The target is a MarR-family DNA-binding transcriptional regulator from Actinokineospora.

Target sequence: MTTQSPVRAHDTTTTPVPTACGTDPDAGVNTAVVAAVVDLQVALRQFDEWYAAARDLHPIDLRAVIVVGCHHRTENRYPTPSLVAARLCLTTSSATSLIARLTATGLLQRVRDDRDRRLVRVELTDTGWALLADHHVRLGGFLPRGGLSGPFAEWLAAVTAGIRGDHRPDTLAPTGPTTGHDDTGPGAGR

Starting binder: MSSDLSPEEQERELRRIRAQVAEIEALDTSGFTAAEAGAQLRVIFLFDRYVRAYGDGEITDETRDETKRSIDAFYAVREARLRAQ

Predicted starting complex, target first:
């Protein structure tokens, strides 16, 4: 039984990087970059688990503080409870319960929108900001000194925006195509 | 709902606020309380949002005002700490 499945037939890994292809966009480079991003995601998740455990925080409480605080950096308005739910991948009821608990423990607060008082938005308290700042300091301790942080930060922001724009749960068809009409908002004064 | 400021005034305000934020970012943080560290981060995050709104051509009156209030809040926290020394 010399079943020599010719596994080696595709083992011509000695196939050199084609010289002509070495000047075009390299699919292998894109694969390496994606792998590095995924590795970073795993490491960041582990860091947040350790960070929360060291402070007797539930990991979801920490994630909520991060979501609310970082939203202030990337969006022009404080997040709604619905947006917090979407970012945390929670049902609306679960997010409402979480926000209520974090409000009671002093990390979050509800605020009325100055322009539309029917809207409730979620903001960090001073204690929530202090927690987020400490988290930033601890994570920042792992950053290499003297790196190319500006262009790298812009690259990360672009990746983040792409992920959020294509498959955000709250951008799926609202209650179905066009039935809600909010998505097609005919308002000329938007 | 247009901006209260002309385009030239908007650019001037952005430069002024950028300088204030740069001063806050440059402070030696080794003696910061948790409240100071949190207030500083809030300034940085709100300023980032303000700059983005400006660069995207959005009306910036609200984000500018929130940034200015966060700067005032930071200095209030810092002054309270320095008086308690």
């Amino acid at each position: 039984m010399t079943t020599q499945s010719p596994v080696r037939a595709h083992d011509t890994t000695t196939t050199p990087v084609p010289t002509a292809c070495g000047t075009d966009p390299d699919a292998g480079v894109n694969t390496a970059v994606v792998a590095a991003v995924v590795d970073l995601q795993v490491a960041l998740r582990q860091f947040d688990e350790w960070y929360a455990a060291a402070r007797d925080l539930h990991p979801i409480d920490l994630r909520a503080v991060i979501v609310v605080g970082c939203h202030h950096r990337t969006e022009n308005r404080y997040p709604t409870p619905s947006l917090v739910a979407a970012r945390l991948c929670l049902t609306t009821s679960s997010a409402t319960s979480l926000i209520a608990r974090l409000t009671a423990t002093g990390l979050l607060q509800r605020v009325r929108d100055d322009r539309d008082r029917r809207l409730v938005r979620v903001e960090l308290t001073d204690t929530g900001w202090a927690l987020l700042a400490d988290h930033h300091v601890r994570l920042g301790g792992f950053l290499p000194r003297g790196g190319l942080s500006g262009p790298f930060a812009e690259w990360l922001a672009a990746v983040t925006a792409g992920i959020r724009g294509d498959h955000r749960p709250d951008t799926l068809a609202p209650t179905g195509p066009t039935t809600g009409h909010d998505d097609t908002g005919p308002g000329a004064g938007r | 709902m247009s901006s209260d400021l002309s385009p030239e005034e908007q650019e001037r305000e952005l430069r002024r606020i950028r300088a204030q934020v740069a001063e806050i970012e440059a402070l030696d943080t080794s003696g910061f309380t948790a409240a100071e560290a949190g207030a500083q981060l809030r300034v940085i995050f709100l300023f980032d949002r303000y700059v983005r709104a400006y660069g995207d051509g959005e009306i910036t009156d609200e984000t500018r005002d929130e940034t200015k209030r966060s700067i005032d809040a930071f200095y209030a926290v810092r002054e309270a700490r320095l008086r308690a020394q």

Every structure and binding outcome here is predicted by computation, not measured.

## Round 1

Q: Phe45, on the binder's second helix, packs against the target's Gly69, Cys70, Arg73, Trp129 and His136. What does Phe45Ile do?

A: It is inferior by the score, so the starting design remains the baseline. Isoleucine touches only the target's His72 and Trp129. A short, branched side chain probably cannot span the surface that the flat ring covers.

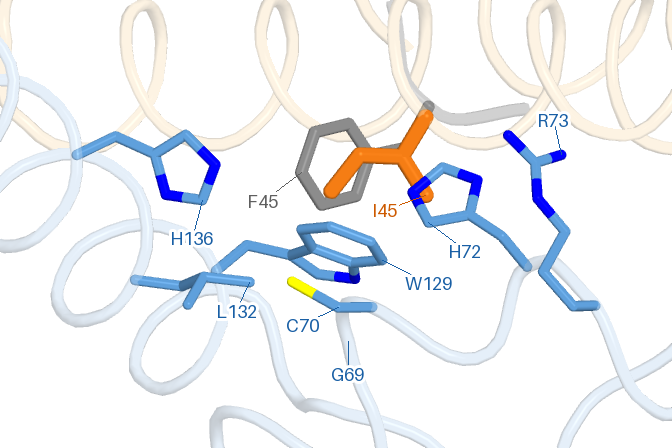
Phe45Ile, with the old side chain gray, the new one orange and target residues, including His72, Arg73 and Trp129, blue. Dashes in these pictures mark polar contacts in a single prediction; a bond that most other predictions lack is treated as absent in the text.

## Round 2

Q: Binder Gly38, in helix 2, grazes the target's Trp129, Ala130 and Ala133, while loop residue Glu58 hydrogen-bonds to target Asn76. What follows from Gly38Ser + Glu58Ile?

A: By the score, the pair is far inferior and is dropped. No reliable bound arrangement emerges. Serine may crowd a close approach between helices, and isoleucine cannot make glutamate's hydrogen bond, but either swap could be responsible.

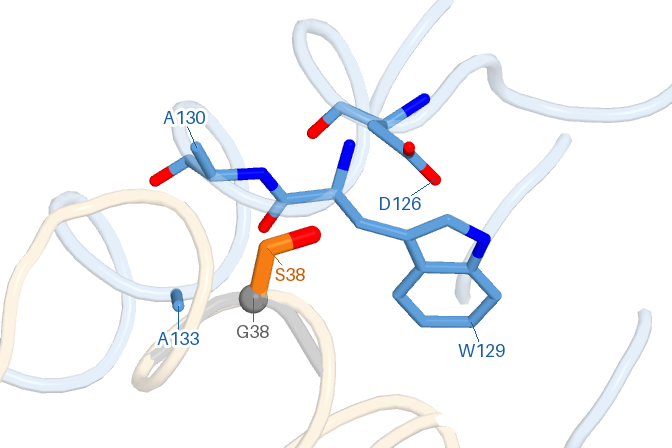
Gly38Ser, overlaid on the earlier design's pose, beside target Trp129, Ala130 and Ala133.

## Round 3

Q: Arg42, in the binder's helix 2, lies against target Trp129. How does Arg42Lys fare?

A: Lysine is superior by the score and enters the baseline. It still lies against Trp129, and binder Arg52 now packs on target Thr74 and hydrogen-bonds to its backbone. Both side chains offer a positive charge and a hydrocarbon stem for the ring, so the local contacts do not explain the gain.

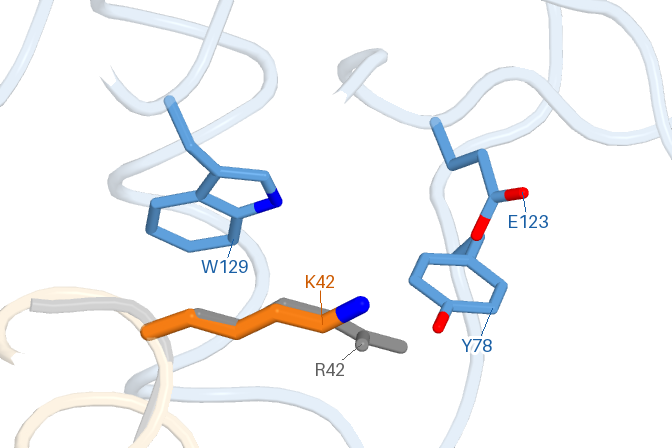
Arg42Lys with target Tyr78, Glu123 and Trp129.

## Round 4

Q: Binder Lys42 and Phe45 share the target's Trp129, and Phe45 also reaches Gly69, Cys70, Arg73 and His136. What about Lys42Gly + Phe45Leu?

A: The result is far inferior by the score, and the baseline stands. The binder has no dependable placement. Removing one side chain and shrinking another probably uncovers Trp129, and glycine may also loosen the helix, though the effects cannot be separated.

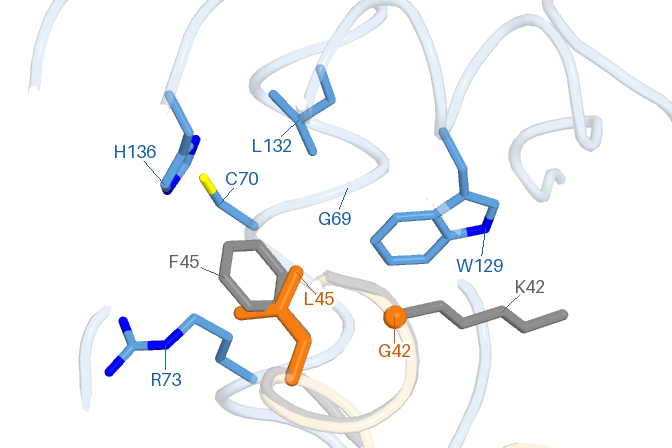
Lys42Gly + Phe45Leu, overlaid on the earlier design's pose, near target Gly69, Cys70, Arg73 and Trp129.

## Round 5

Q: With binder Lys42 resting on target Trp129 and Glu58 bonded to target Asn76, what comes of Lys42Arg + Glu58Asp?

A: The score is about level, and neither swap is kept. Arginine packs on Trp129 as before, while the shorter aspartate only brushes Asn76. That hydrogen bond seems dispensable here, at least with an acidic residue still in place.

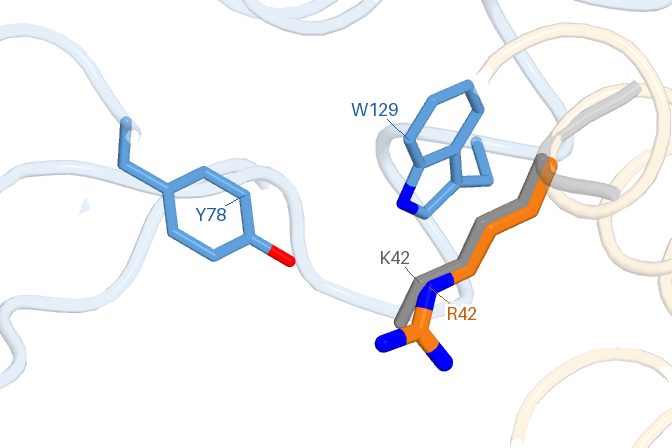
Lys42Arg with target Tyr78 and Trp129.

## Round 6

Q: Binder Ala34, in helix 2, just meets target Ala130. Glu62, in helix 3, forms a salt bridge with target Arg115 but also sits near the like-charged Asp114. Where does Ala34Met + Glu62Ala lead?

A: It leads to a design far inferior by the score, which is discarded. The complex cannot be modelled with confidence. Methionine may be too bulky, or losing the salt bridge may outweigh any relief from repulsion.

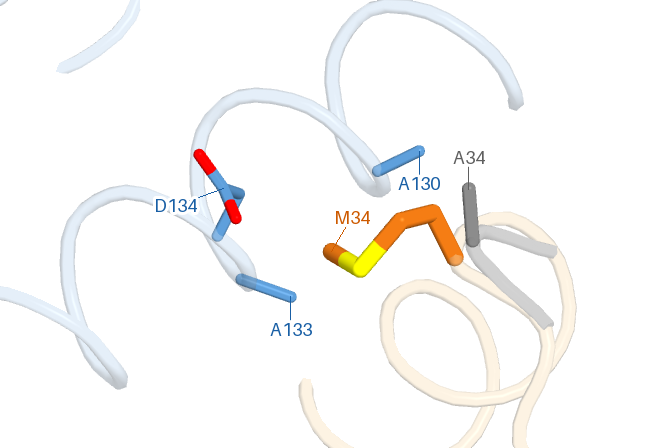
Ala34Met near target Ala130, Ala133 and Asp134.

## Round 7

Q: Binder Ala34 and Gly38 lightly touch the target helix bearing Ala130, and Glu62 pairs with target Arg115. What happens with Ala34Met + Gly38Leu + Glu62Asp?

A: This trio is set aside as far inferior by the score, with no trustworthy pose. Since aspartate preserves the charge, crowding at 34 and 38 is a plausible cause. Its shorter reach could also break the salt bridge, however.

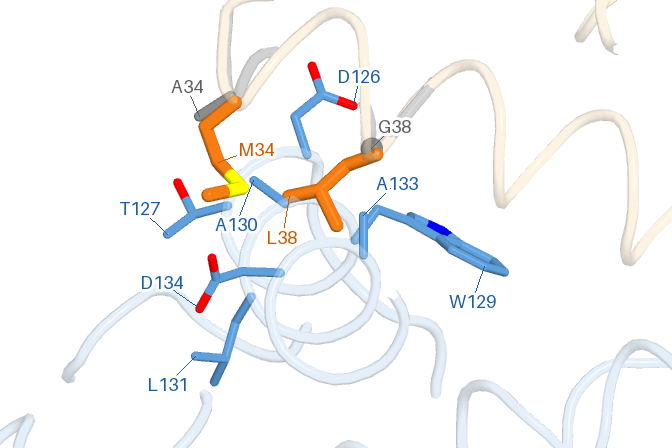
Ala34Met + Gly38Leu, overlaid on the earlier design's pose, facing target Trp129, Ala130 and Ala133.

## Round 8

Q: Along the binder's helix 2, Leu46 packs on target His72 and Ala53 skims target Asn76. What does Leu46Tyr + Ala53Met bring?

A: The score rates it superior, and both swaps join the baseline. Tyrosine keeps His72 and adds Trp129, while methionine packs against Asn76. The larger side chains probably fill available space, although neither can take the credit alone.

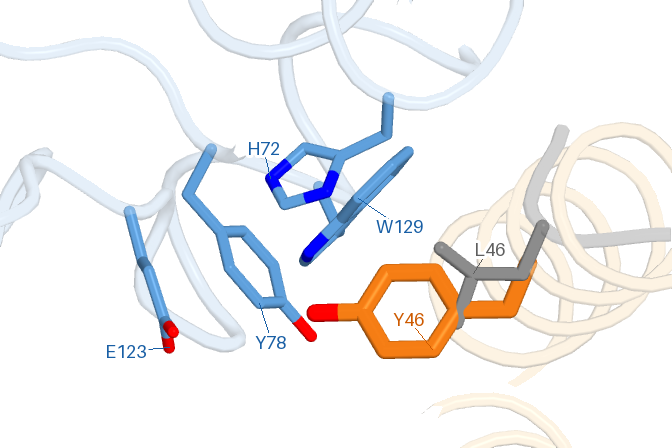
Leu46Tyr among target His72, Tyr78, Glu123 and Trp129.

## Round 9

Q: Binder Gly31, in a loop, and Thr67 and Arg83, in helix 3, make no lasting contact with the target. How does Gly31Glu + Thr67Leu + Arg83Ala compare?

A: It proves superior by the score, and all three are carried forward. None of the new residues holds a target contact either. Elsewhere, binder Tyr46 gains a hydrogen bond to target Glu123, and Arg52 gains one to the backbone of target His72, while Arg49 leaves His72. The benefit may be indirect, perhaps through the binder's fold, since leucine suits a helix better than threonine.

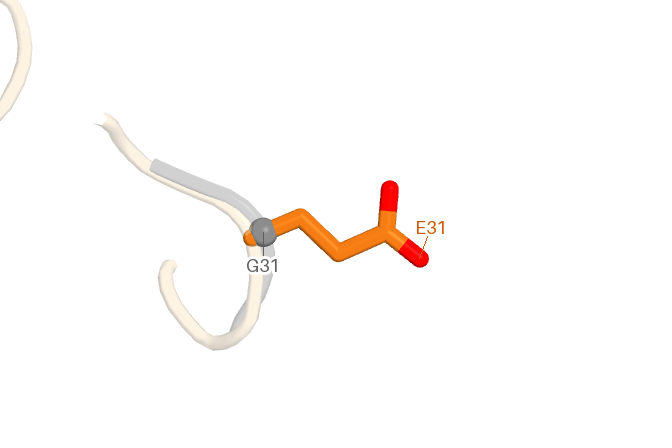
Gly31Glu, with no target residue near enough to draw.

## Round 10

Q: Thr63, in the binder's helix 3, has no persistent target contact. What is the effect of Thr63Ala?

A: The two designs are roughly tied by the score, so threonine stays. Alanine is likewise out of contact. Binder Tyr46 picks up a hydrogen bond to target Tyr78, a reminder that an added bond need not improve predicted binding.

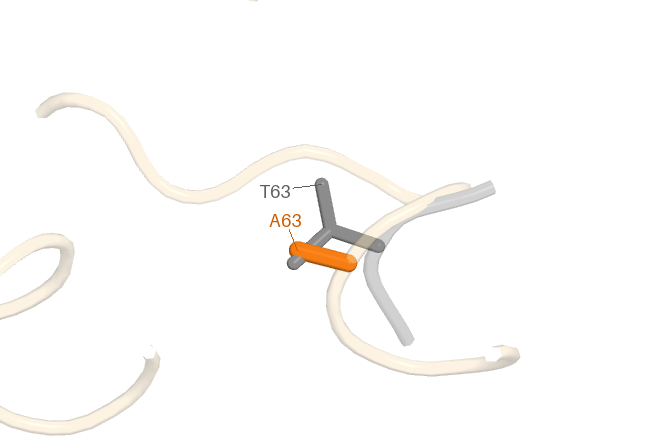
Thr63Ala, with no target residue within drawing range.

## Round 11

Q: Binder Phe45 now covers target Gly69, Cys70, Arg73 and Trp129. Arg49, a helical turn along, packs on target Asn76, to which Glu58 hydrogen-bonds. What does Phe45Asp + Arg49Asn + Glu58Leu yield?

A: A far inferior score leaves the baseline untouched. Aspartate hydrogen-bonds to target His72 and the Arg73 backbone and still meets Trp129, but loses Gly69 and Cys70. Asn49 keeps the Asn76 contact, whereas Leu58 does not.

Binder Lys42 gains a salt bridge to target Asp126, and Tyr46 trades target Glu123 for Tyr78, while Arg52 loses its His72 bond and Thr74 packing. The new polar contacts probably cannot replace the ring, though all three swaps may contribute.

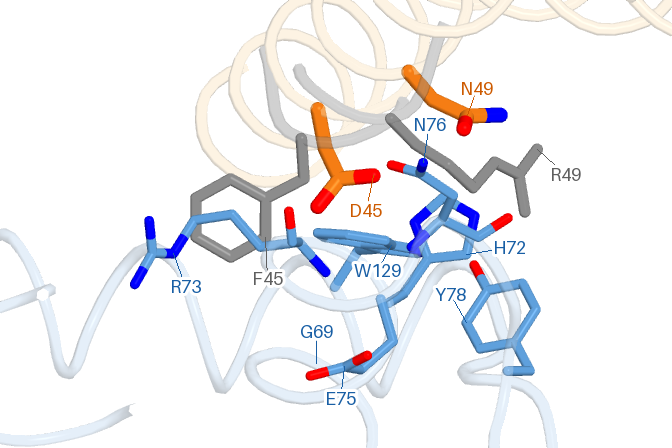
Phe45Asp + Arg49Asn with target His72, Arg73, Asn76 and Trp129.

## Round 12

Q: Binder Ser6 sits in a loop with no regular target contact, and Ala34 grazes target Ala130. What do we get from Ser6Thr + Ala34Pro?

A: Little changes by the score, and the baseline is retained. Thr6 stays clear of the target, and Pro34 grazes Ala130 just as alanine does. Proline is compact and often tolerated near the start of a helix, which may explain its fit.

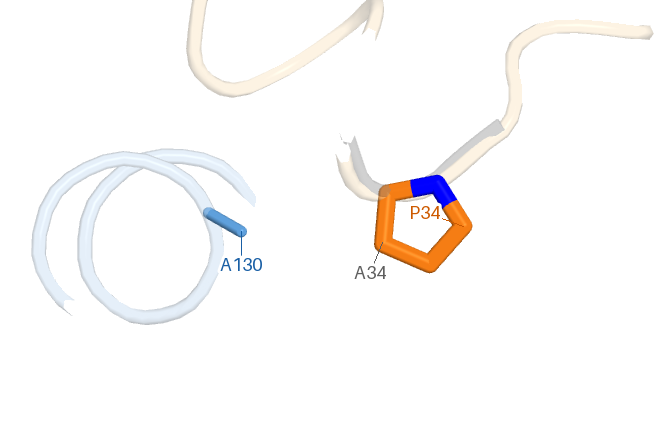
Ala34Pro beside target Ala130.

## Round 13

Q: Leu41, in the binder's helix 2, nestles against target Trp129, Leu132, Ala133 and His136. How does Leu41Tyr turn out?

A: Tyrosine is far inferior by the score, so leucine remains. The ring touches the same target residues, but binder Phe45 slips from Gly69 and Cys70 toward His72, and Tyr46 exchanges its Glu123 hydrogen bond for one to His72. The extra bulk seems to push the neighbors out of place.

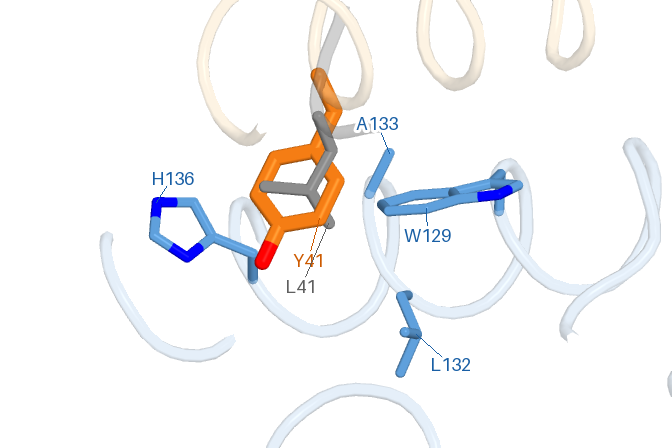
Leu41Tyr against target Trp129, Leu132, Ala133 and His136.

## Round 14

Q: Binder Glu58 hydrogen-bonds to target Asn76, and Glu66, in helix 3, both packs on and hydrogen-bonds to target Tyr78. What results from Glu58Phe + Glu66Ser?

A: The score marks the pair as inferior, and it is not adopted. Neither replacement keeps hold of the target. Binder Arg49 gains packing on target Glu75, but Arg52 loses its bonds to the backbone of His72, Arg73 and Glu75. One or both glutamates may help steady this polar network.

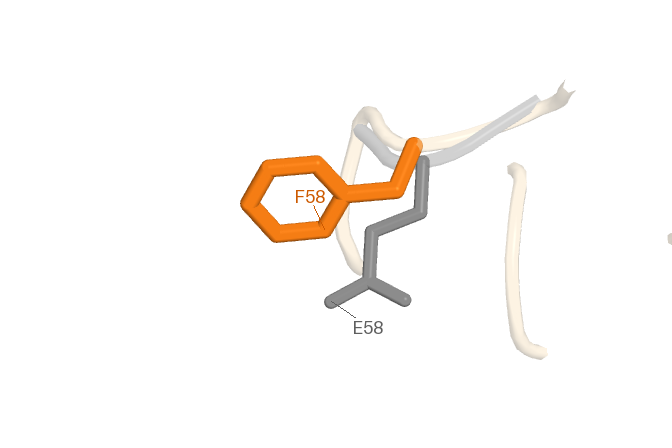
Glu58Phe, with the old binder overlaid on the new pose and no target residue close enough to show.

## Round 15

Q: Gln20, in the binder's first helix, makes no sustained contact with the target. What does Gln20Ile change?

A: By the score it is about equal, so glutamine stays. Isoleucine finds no target partner either, which probably explains the indifference.

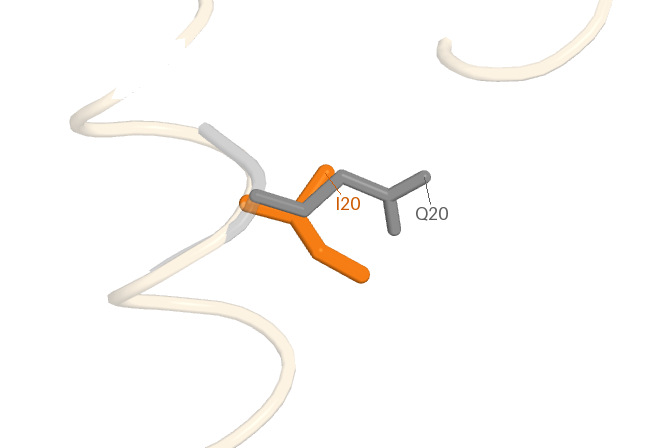
Gln20Ile, with no target residue nearby to draw.

## Round 16

Q: Binder Phe45 sits against target Gly69, Cys70, Arg73 and Trp129. What happens when Phe45Tyr adds a hydroxyl?

A: The design is inferior by the score, and phenylalanine is kept. Tyrosine hydrogen-bonds to target His136 and reaches Leu132, but loses Cys70. Binder Asp48 gains packing on target Arg73, and Tyr46 switches its bond from Glu123 to Tyr78. Meanwhile, Arg52 loses its His72 bond and Glu66 its Tyr78 packing. Accommodating the hydroxyl probably shifts an interface that fits the plain ring better.

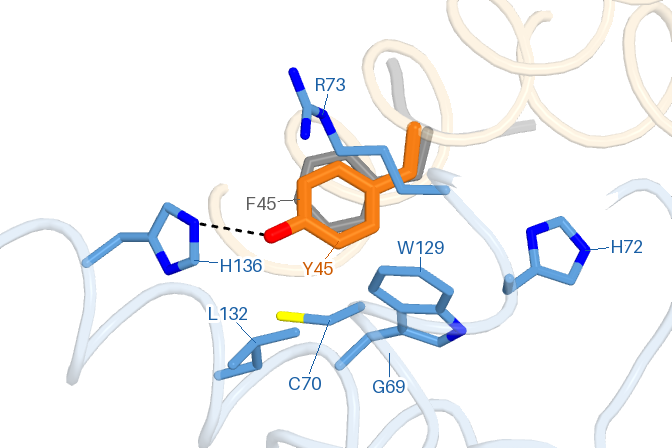
Phe45Tyr with target Gly69, Cys70, Arg73, Trp129 and His136.

## What the predictions favor

The best design is the baseline from round 9, carrying Gly31Glu + Arg42Lys + Leu46Tyr + Ala53Met + Thr67Leu + Arg83Ala. It is far superior to the start by the score, and its interface is predicted with confidence.

Final binder: MSSDLSPEEQERELRRIRAQVAEIEALDTSEFTAAEAGAQLKVIFYFDRYVRMYGDGEITDETRDELKRSIDAFYAVREARLAAQ

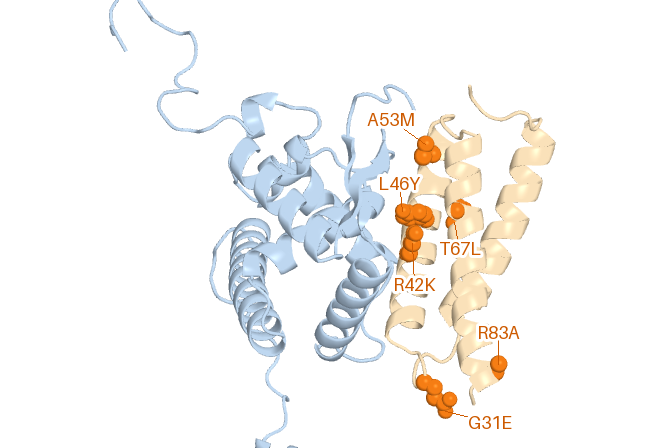
The final complex, with the target pale blue, the binder pale orange and side chains that differ from the start as orange spheres.

The predictions favor a closely fitted hydrophobic center on the binder's helix 2. Leu41 covers target Trp129, Leu132, Ala133 and His136, while Phe45 spans Gly69, Cys70, Arg73 and Trp129. Beside them, lysine at 42 has the edge over arginine in a direct comparison. Tyr46 and Met53 are favored as a pair, the first meeting target His72 and Glu123, the second Asn76.

Around that center, the modelled interface relies on long polar side chains. Binder Arg52 hydrogen-bonds to the target backbone at His72, Arg73 and Glu75, and to Asn76. Arg49 packs on Asn76, Asp56 and Glu58 hydrogen-bond to it, and Glu66 holds target Tyr78.

The clearest things to avoid are tyrosine at binder position 41 and either isoleucine or tyrosine at 45. On evidence from combined swaps only, the predictions also favor glycine at 38, a compact residue at 34, an acidic rather than hydrophobic residue at 58, and glutamate at 62 and 66.